# A helical minibinder on dihydrofolate reductase

The surface covered by this binder lies on dihydrofolate reductase from Lewinellaceae. It comprises a helix bearing exposed aromatic side chains, a neighbouring loop rich in acidic residues, and basic residues around the rim. A 74-residue minibinder lay across it, making contacts from two helices.

Target sequence: MQRIAAIAAMSENRAIGKDNKLLWKLPDDWANFHRVTRGKAFVMGRKSFQAEDALVSDYRNVVITTQEALSLPENTQIANSPEAAIELLKDEPEIFILGGETIFEQMMPRINYLYLTIVHHTFEGDAFFPEIDWDQWQLTRSVYHQVDERHAYPFSLNEYEPAP

Starting binder: NEEELEEARSLFEFRLKYEIRLFAKRLNRVARDLSNGESSAEEAREAVRKIVEEFIEDIKDAFNIYLDDVEKAQ

Predicted starting complex, target first:
Amino acid sequence: MQRIAAIAAMSENRAIGKDNKLLWKLPDDWANFHRVTRGKAFVMGRKSFQAEDALVSDYRNVVITTQEALSLPENTQIANSPEAAIELLKDEPEIFILGGETIFEQMMPRINYLYLTIVHHTFEGDAFFPEIDWDQWQLTRSVYHQVDERHAYPFSLNEYEPAP
Amino acid sequence: NEEELEEARSLFEFRLKYEIRLFAKRLNRVARDLSNGESSAEEAREAVRKIVEEFIEDIKDAFNIYLDDVEKAQ
Repeated sequence: MQRIAAIAAMSENRAIGKDNKLLWKLPDDWANFHRVTRGKAFVMGRKSFQAEDALVSDYRNVVITTQEALSLPENTQIANSPEAAIELLKDEPEIFILGGETIFEQMMPRINYLYLTIVHHTFEGDAFFPEIDWDQWQLTRSVYHQVDERHAYPFSLNEYEPAP
Repeated sequence: NEEELEEARSLFEFRLKYEIRLFAKRLNRVARDLSNGESSAEEAREAVRKIVEEFIEDIKDAFNIYLDDVEKAQ
């Protein structure tokens, strides 16, 4: 069964950004992102791809958009729907959904794994991770990181599978 | 150990590629804002100065993290 994973870092109030900028700097979250996503295909919306701070795969990217002409790197393709993106990537054992907000919402019925970093602080945001029905998800791994010289906020690196 | 050294190098390379891409996008935005009349030449010069300074600090930070990771791996 193909793993279709969402990956995101969010605050206690589910903020994922404000003014097209990250709300925090967390080097250990960055390291975790790289560790779990290295060598994997990414799926994202056009806005996320065009953001200054966009994260892209060195291996393979699919951008979901209905707009036609984009100048794209060789390792990047367009899909006009979530279904088309999954079809393009059907031979990949694991793919990562990077968002943004609308893409997470559209793809939630197909997402079957969650990598969520929970920053234990409330932030004012203008972009949010969708509300999660926690009855449908089971926490399977959690690593807590406290404040230190490189991390201004405590956070948890969490992984969830669908609930039985 | 050897696996930890490879992971440290891979992480640094990933961050370096990201920082370079961000740097280029920020400079392109400054150029666009100037050509659109959204900023003055003086404002553009100051923005470039800040972008260059931030890039240098971010690269130094990335490399210092890499050095720390290498020290831990040995």

At the outset, the binder's first helix placed L11, F14 and Y18 against the target patch formed by W30, A31, F33, H34 and L55, while its basic residues faced the target's acidic stretch from E52 to D58. The second helix reached the target's K25, P27 and R150.

All structures were computed, and so was every verdict on whether a swap strengthened, weakened or maintained binding; nothing was measured. Each design was made from the running best and compared with it. Swaps always refer to binder residues.

## 1. E6P+D58L+D68N

E6P+D58L+D68N was predicted to be strongly damaging. The binder's E6, D58 and D68 had formed salt bridges with the target's R38, K25 and R150, respectively, and none of the replacements held a lasting contact. Binder I65 also left target P27 and R150. Removing acids from the basic rim probably contributed, as might proline's disturbance of the helix. The starting design remained the running best.

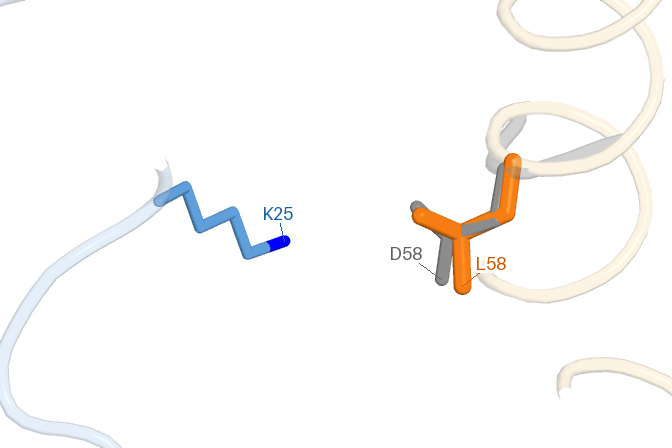
D58L beside target K25, with the old side chain gray, the new one orange and target residues blue, as in all close-ups. Only one of the repeated predictions is pictured each time, with dashes for its possible hydrogen bonds; the text counts only contacts that most of the models share.

## 2. L11M+R15D+L22I

The combination L11M+R15D+L22I was predicted to be deleterious. Binder M11 added target W30 to the leucine's contacts with A31 and H34. Binder D15 hydrogen-bonded to that tryptophan, which the arginine had only grazed, and I22 reached target D53 as well as E52. These gains do not explain the result, although the salt bridge from binder E6 to target R38 disappeared.

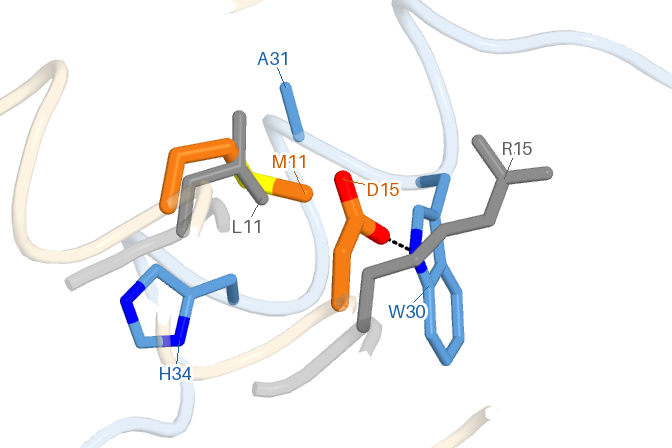
L11M and R15D with target W30, A31 and H34.

## 3. S10Y+K25L

With S10Y+K25L, the predicted effect was severely damaging, and the binder could no longer be placed reliably. Its S10 had hydrogen-bonded to target H34 and R38, and its K25 to the backbone of target A51. Tyrosine may have been too bulky for the serine's place, and leucine cannot donate a side-chain hydrogen bond, but the two effects could not be separated.

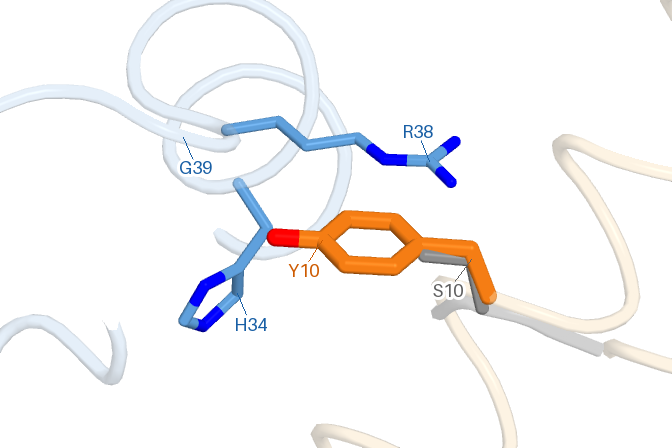
S10Y with target H34, R38 and G39.

## 4. L22R+V52I

L22R+V52I was predicted to be advantageous and became the running best. Binder R22 lay against target E52, as the leucine had, while binder position 52 made no persistent target contact with either side chain. Nearby, binder R21 gained contact with target V56, binder R26 with target E52, and binder K25 with the backbone of target F49. Arginine plausibly suited the acidic loop, although an indirect contribution from isoleucine remained possible.

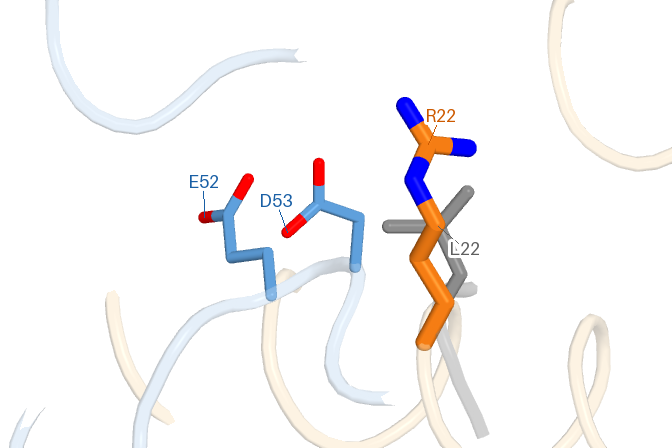
L22R with target E52 and D53.

## 5. E7W+K25M

The pair E7W+K25M was predicted to be neutral and was not carried forward. Where binder E7 had lacked a stable partner, tryptophan rested against target H34 and R35. Methionine gave up the lysine's hydrogen bonds to the backbone of target F49 and A51 and touched Q50 instead, while binder R21 took up bonding to target F49. Gains and losses may have cancelled.

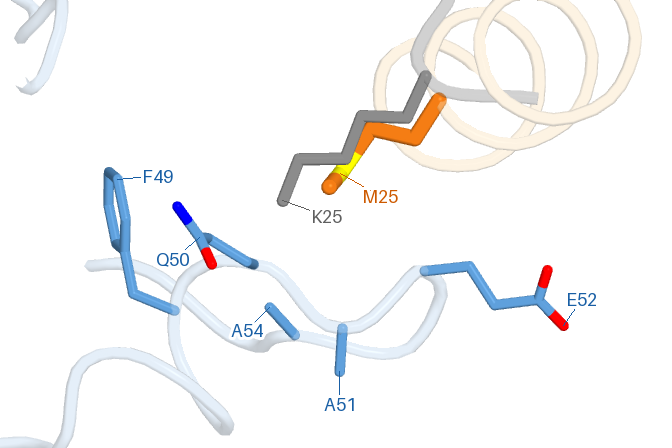
K25M with target F49, Q50, A51, E52 and A54.

## 6. R22L+R26F

A strongly deleterious effect was predicted for R22L+R26F. Binder position 22 shifted from target E52 to D53. At position 26, phenylalanine only brushed target K21 and E52, losing the arginine's salt bridge to the latter. Replacing two cations with hydrophobic groups probably left the acidic loop poorly complemented.

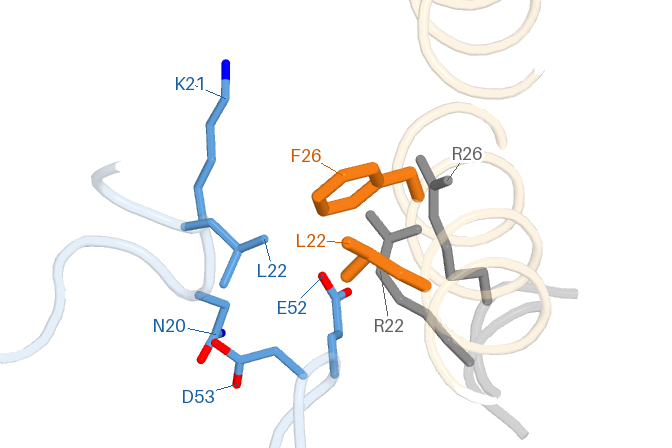
R22L and R26F with target N20, K21, L22, E52 and D53.

## 7. F14I+R22K

F14I+R22K was also predicted to be highly damaging. Binder F14 had spanned target W30, F33 and H34, whereas isoleucine reached only H34, and the binder's S10 and L11 lost their hold on that histidine. Lysine preserved the charge at binder position 22 but scarcely met target E52. The missing aromatic face was a likely cause, though not an isolated one.

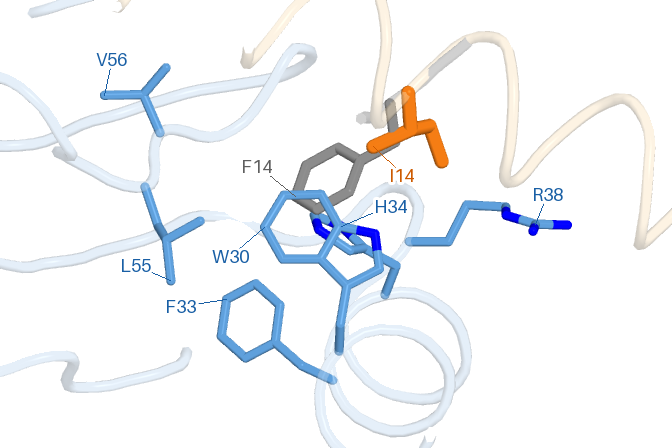
F14I with target W30, F33, H34, R38, L55 and V56.

## 8. E6P+R15E+D68E

The swaps E6P+R15E+D68E were predicted to be deleterious. Binder E15 still lay against target W30, and binder E68 kept the salt bridge to target R150. Proline removed the link from position 6 to target R38, although binder E7 stepped in. Strain in the helix, or the new proximity of binder K72 to the like-charged target R150, may have been costly.

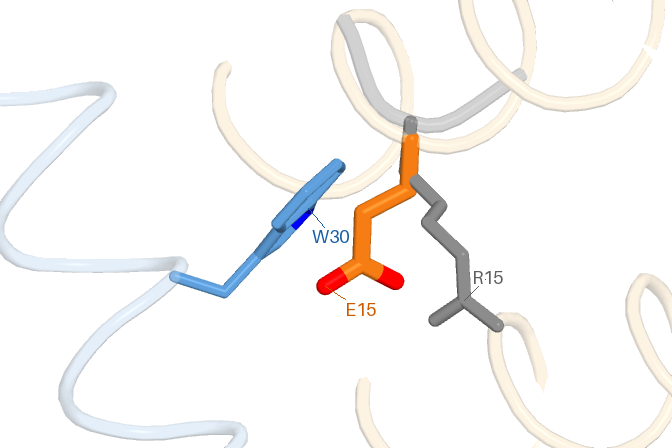
R15E with target W30.

## 9. S10N+K17L

S10N+K17L was predicted to be damaging. Asparagine failed to reproduce the serine's hydrogen bonds to target H34 and R38, and leucine abolished the salt bridge from binder position 17 to target D58. Binder E6 also parted from target R38. Together with design 3, this suggested that position 10 needed a small side chain, and that polarity was not enough.

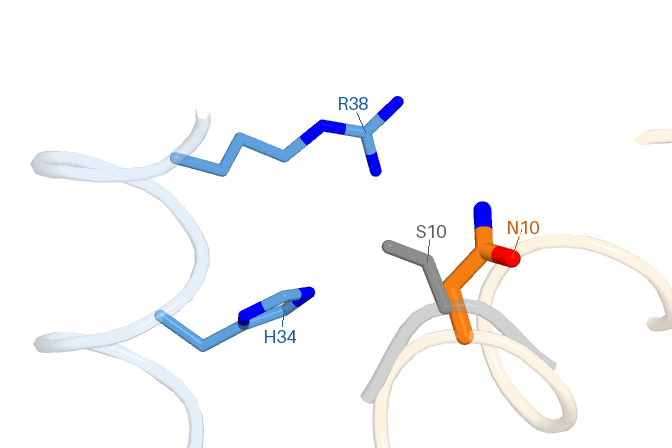
S10N with target H34 and R38.

## 10. K17L+R22N+I65E

For K17L+R22N+I65E, the prediction was again deleterious. Binder L17 could not pair with target D58, while N22 exchanged the arginine's contact with target E52 for a hydrogen bond to its backbone. Binder E65 traded the isoleucine's packing against target P27 and R150 for a salt bridge to R150, which binder D68 lost. Binder R26 also lost its ion pair with target E52. All three swaps made the binder more negative, probably a poor match for the acidic loop.

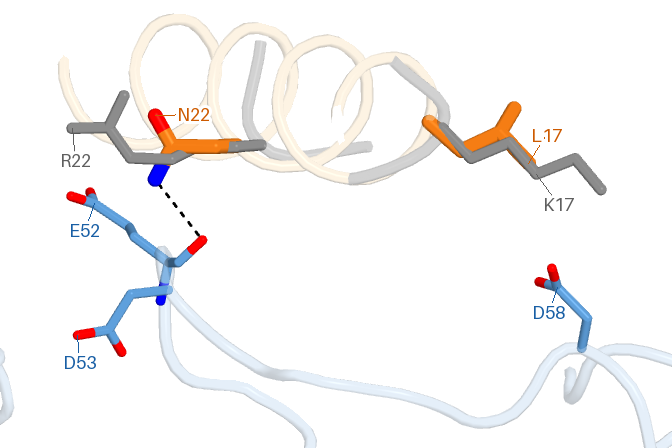
R22N and K17L with target E52, D53 and D58.

## 11. L11Q+R26H

L11Q+R26H was predicted to be damaging. In the running best, binder L11 touched target W30, A31 and H34; glutamine retained only A31. Histidine stayed against target E52, but with a hydrogen bond in place of the arginine's salt bridge. Reduced nonpolar coverage and weaker charge pairing were both plausible causes.

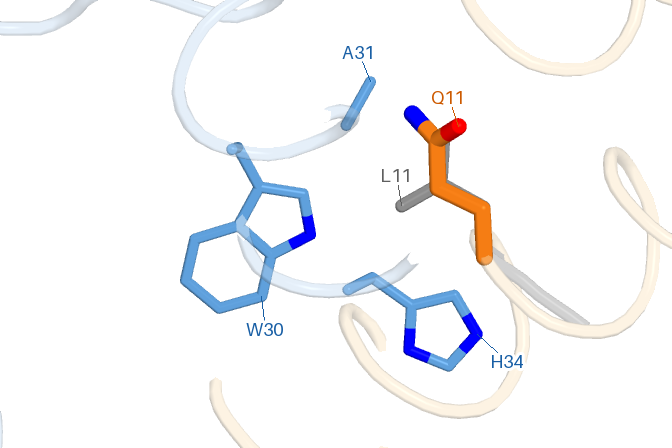
L11Q with target W30, A31 and H34.

## 12. F14Y+Y18I

F14Y+Y18I was predicted to be severely deleterious, and the binder shifted on the target. Its Y14 lay against target R38, away from the phenylalanine's site among W30, F33 and H34. Its I18 met target H34 instead of the tyrosine's partners W30, D53 and L55. The original rings apparently helped set the helix in register, and either the added hydroxyl or the lost ring could have upset it.

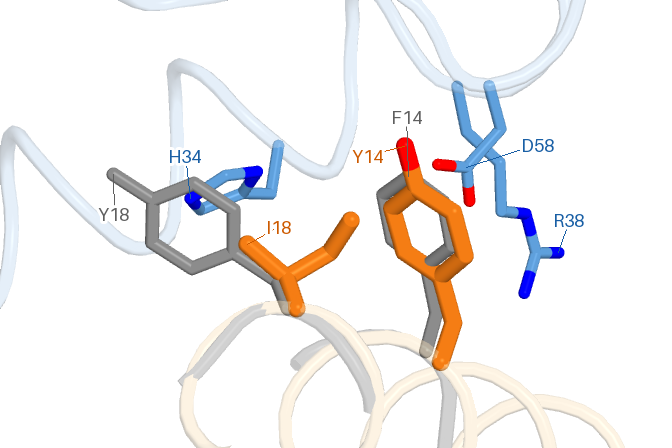
F14Y and Y18I with target H34, R38 and D58, the old binder overlaid on the new pose.

## 13. E6L+F14W+D68P

A damaging effect was predicted for E6L+F14W+D68P. Tryptophan preserved the contacts of binder position 14 with target W30, F33 and H34, but leucine and proline eliminated the salt bridges to target R38 and R150. The cost may therefore have arisen at the rim or from proline in the second helix, leaving the merit of tryptophan unresolved.

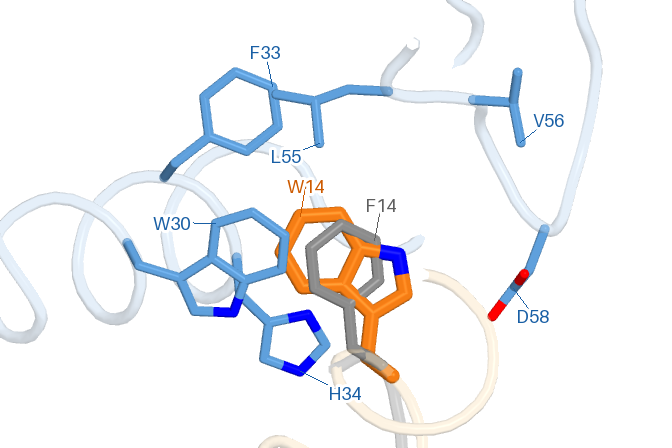
F14W with target W30, F33, H34, L55, V56 and D58.

## 14. R15Q+K17F+Y18V

R15Q+K17F+Y18V was predicted to be strongly deleterious. Binder Q15 and V18 made only glancing contact with target W30, against which their predecessors had rested, and valine fell short of target D53 and L55. Binder F17 lost the salt bridge to target D58. As in design 12, a short branched residue seemed unable to fill the tyrosine's place.

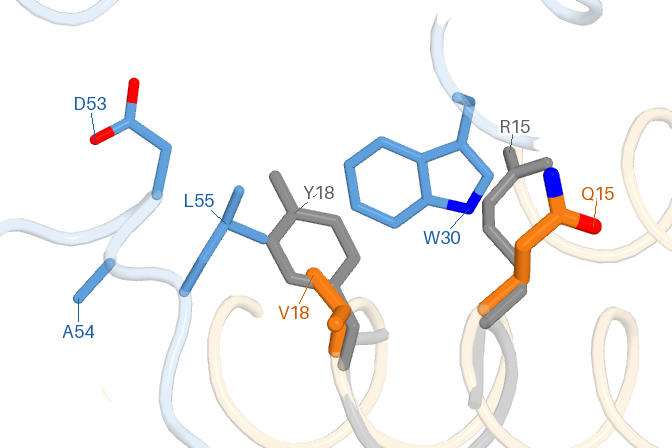
Y18V and R15Q with target W30, D53, A54 and L55.

## 15. R21K+D68K

The pair R21K+D68K was predicted to be damaging. Binder K21 largely lost the arginine's contact with target V56. At binder position 68, a salt bridge to target R150 gave way to two positive charges close together. That repulsion offered a likely explanation, even though binder D61 now paired with target R150.

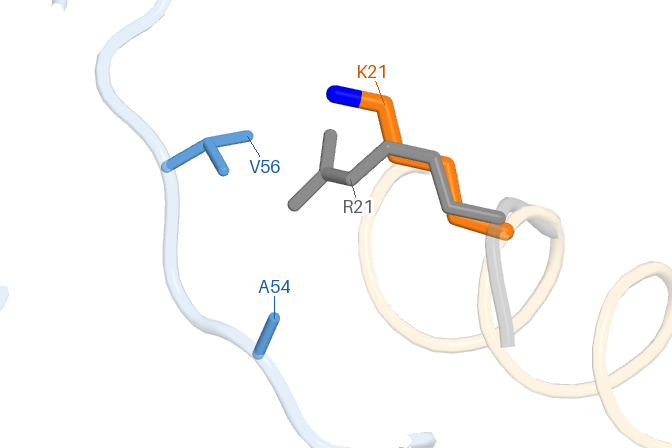
R21K with target A54 and V56.

## 16. R15T+K25R+D61E

R15T+K25R+D61E was predicted to be beneficial and became the running best. Threonine hydrogen-bonded to target W30, where arginine had simply rested. Binder R25 kept the hydrogen bonds to the backbone of target F49 and A51 and also lay against E52. Binder E61, longer than the unengaged aspartate, formed a salt bridge with target K25, while binder R21 lost contact with target V56. Any of the swaps could have helped; a hydrogen bond to target W30 had not been enough in design 2.

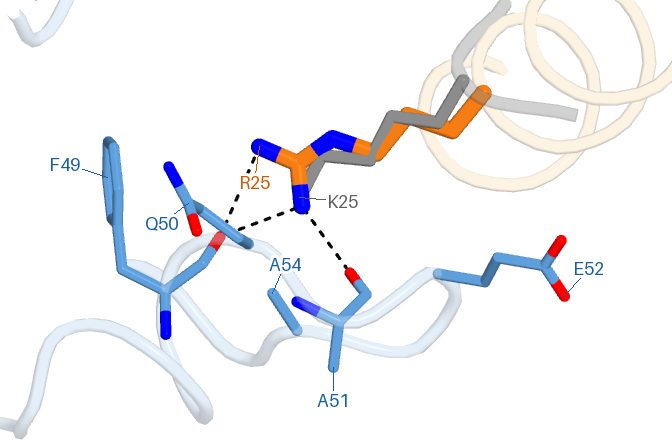
K25R with target F49, Q50, A51, E52 and A54.

## 17. E2D+E6D

E2D+E6D was predicted to be tolerated, leaving the running best unchanged. Binder position 2 had no lasting target partner before or after. Binder D6 preserved the salt bridge to target R38, and binder E7 joined it. Charge appeared to matter more than side-chain length here.

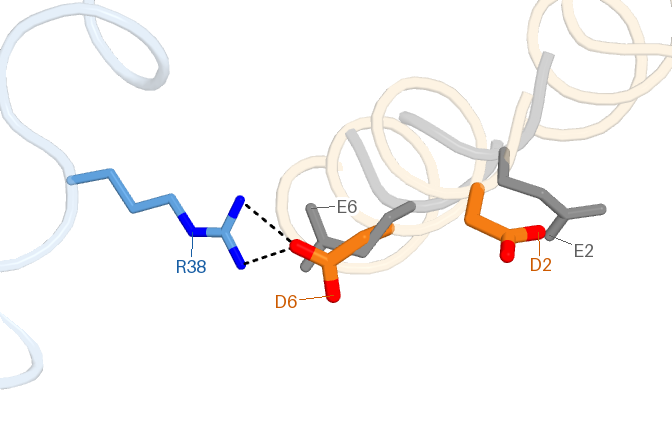
E6D and E2D with target R38.

## 18. L11E+Y18T

L11E+Y18T was predicted to be severely damaging, and no dependable binding arrangement emerged. Binder L11 had covered target A31 and H34, and binder Y18 had bridged target W30, D53 and L55. An acid and a small polar residue presumably could not replace that largely nonpolar contact.

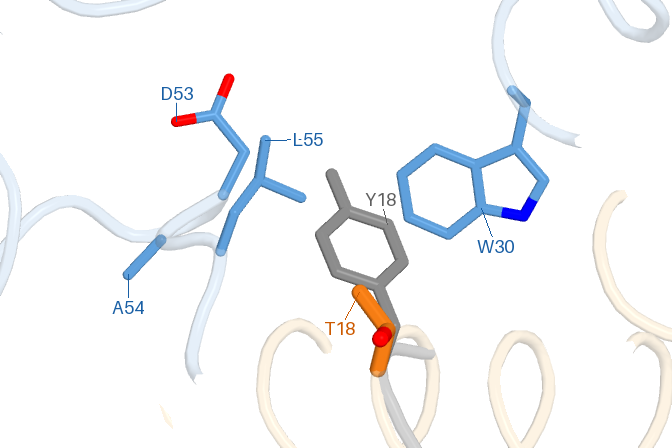
Y18T with target W30, D53, A54 and L55, the variant overlaid on the earlier design's pose.

## The final design and the target's preferences

The overall best was design 16, combining L22R+V52I with R15T+K25R+D61E. Its interface was modelled with confidence, and it was predicted to be highly advantageous relative to the start.

Final binder: NEEELEEARSLFEFTLKYEIRRFARRLNRVARDLSNGESSAEEAREAVRKIIEEFIEDIKEAFNIYLDDVEKAQ

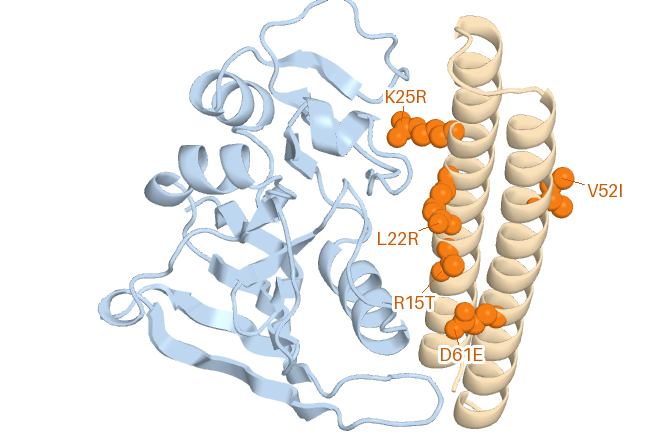
The final complex, with the target pale blue, the binder pale orange and side chains that differ from the start as orange spheres.

Because swaps came in groups, the preferences at single positions are inferences. The predictions favored a centre built from binder L11, F14 and Y18, with a nonpolar residue and two aromatic rings covering the target's W30, A31, F33, H34 and L55. Beside these, they favored a small serine at binder position 10 for target H34 and R38, and accommodated threonine at 15 as a partner for target W30.

Around the centre, the predictions favored complementary charge. Binder K17 and the arginines at 21, 22, 25, 26 and 29 served the target's acidic loop and its exposed backbone. Binder acids answered the basic rim: position 6 for target R38, 58 and 61 for target K25, and 68 for target R150, with binder I65 adding nonpolar contact at target P27 and R150.

The changes to avoid, on these predictions, were losing the ring at binder position 14 or 18, making 11 polar, enlarging 10, placing proline in the helices, stripping positive charge from the face opposite the acidic loop, and setting a cation against target R150.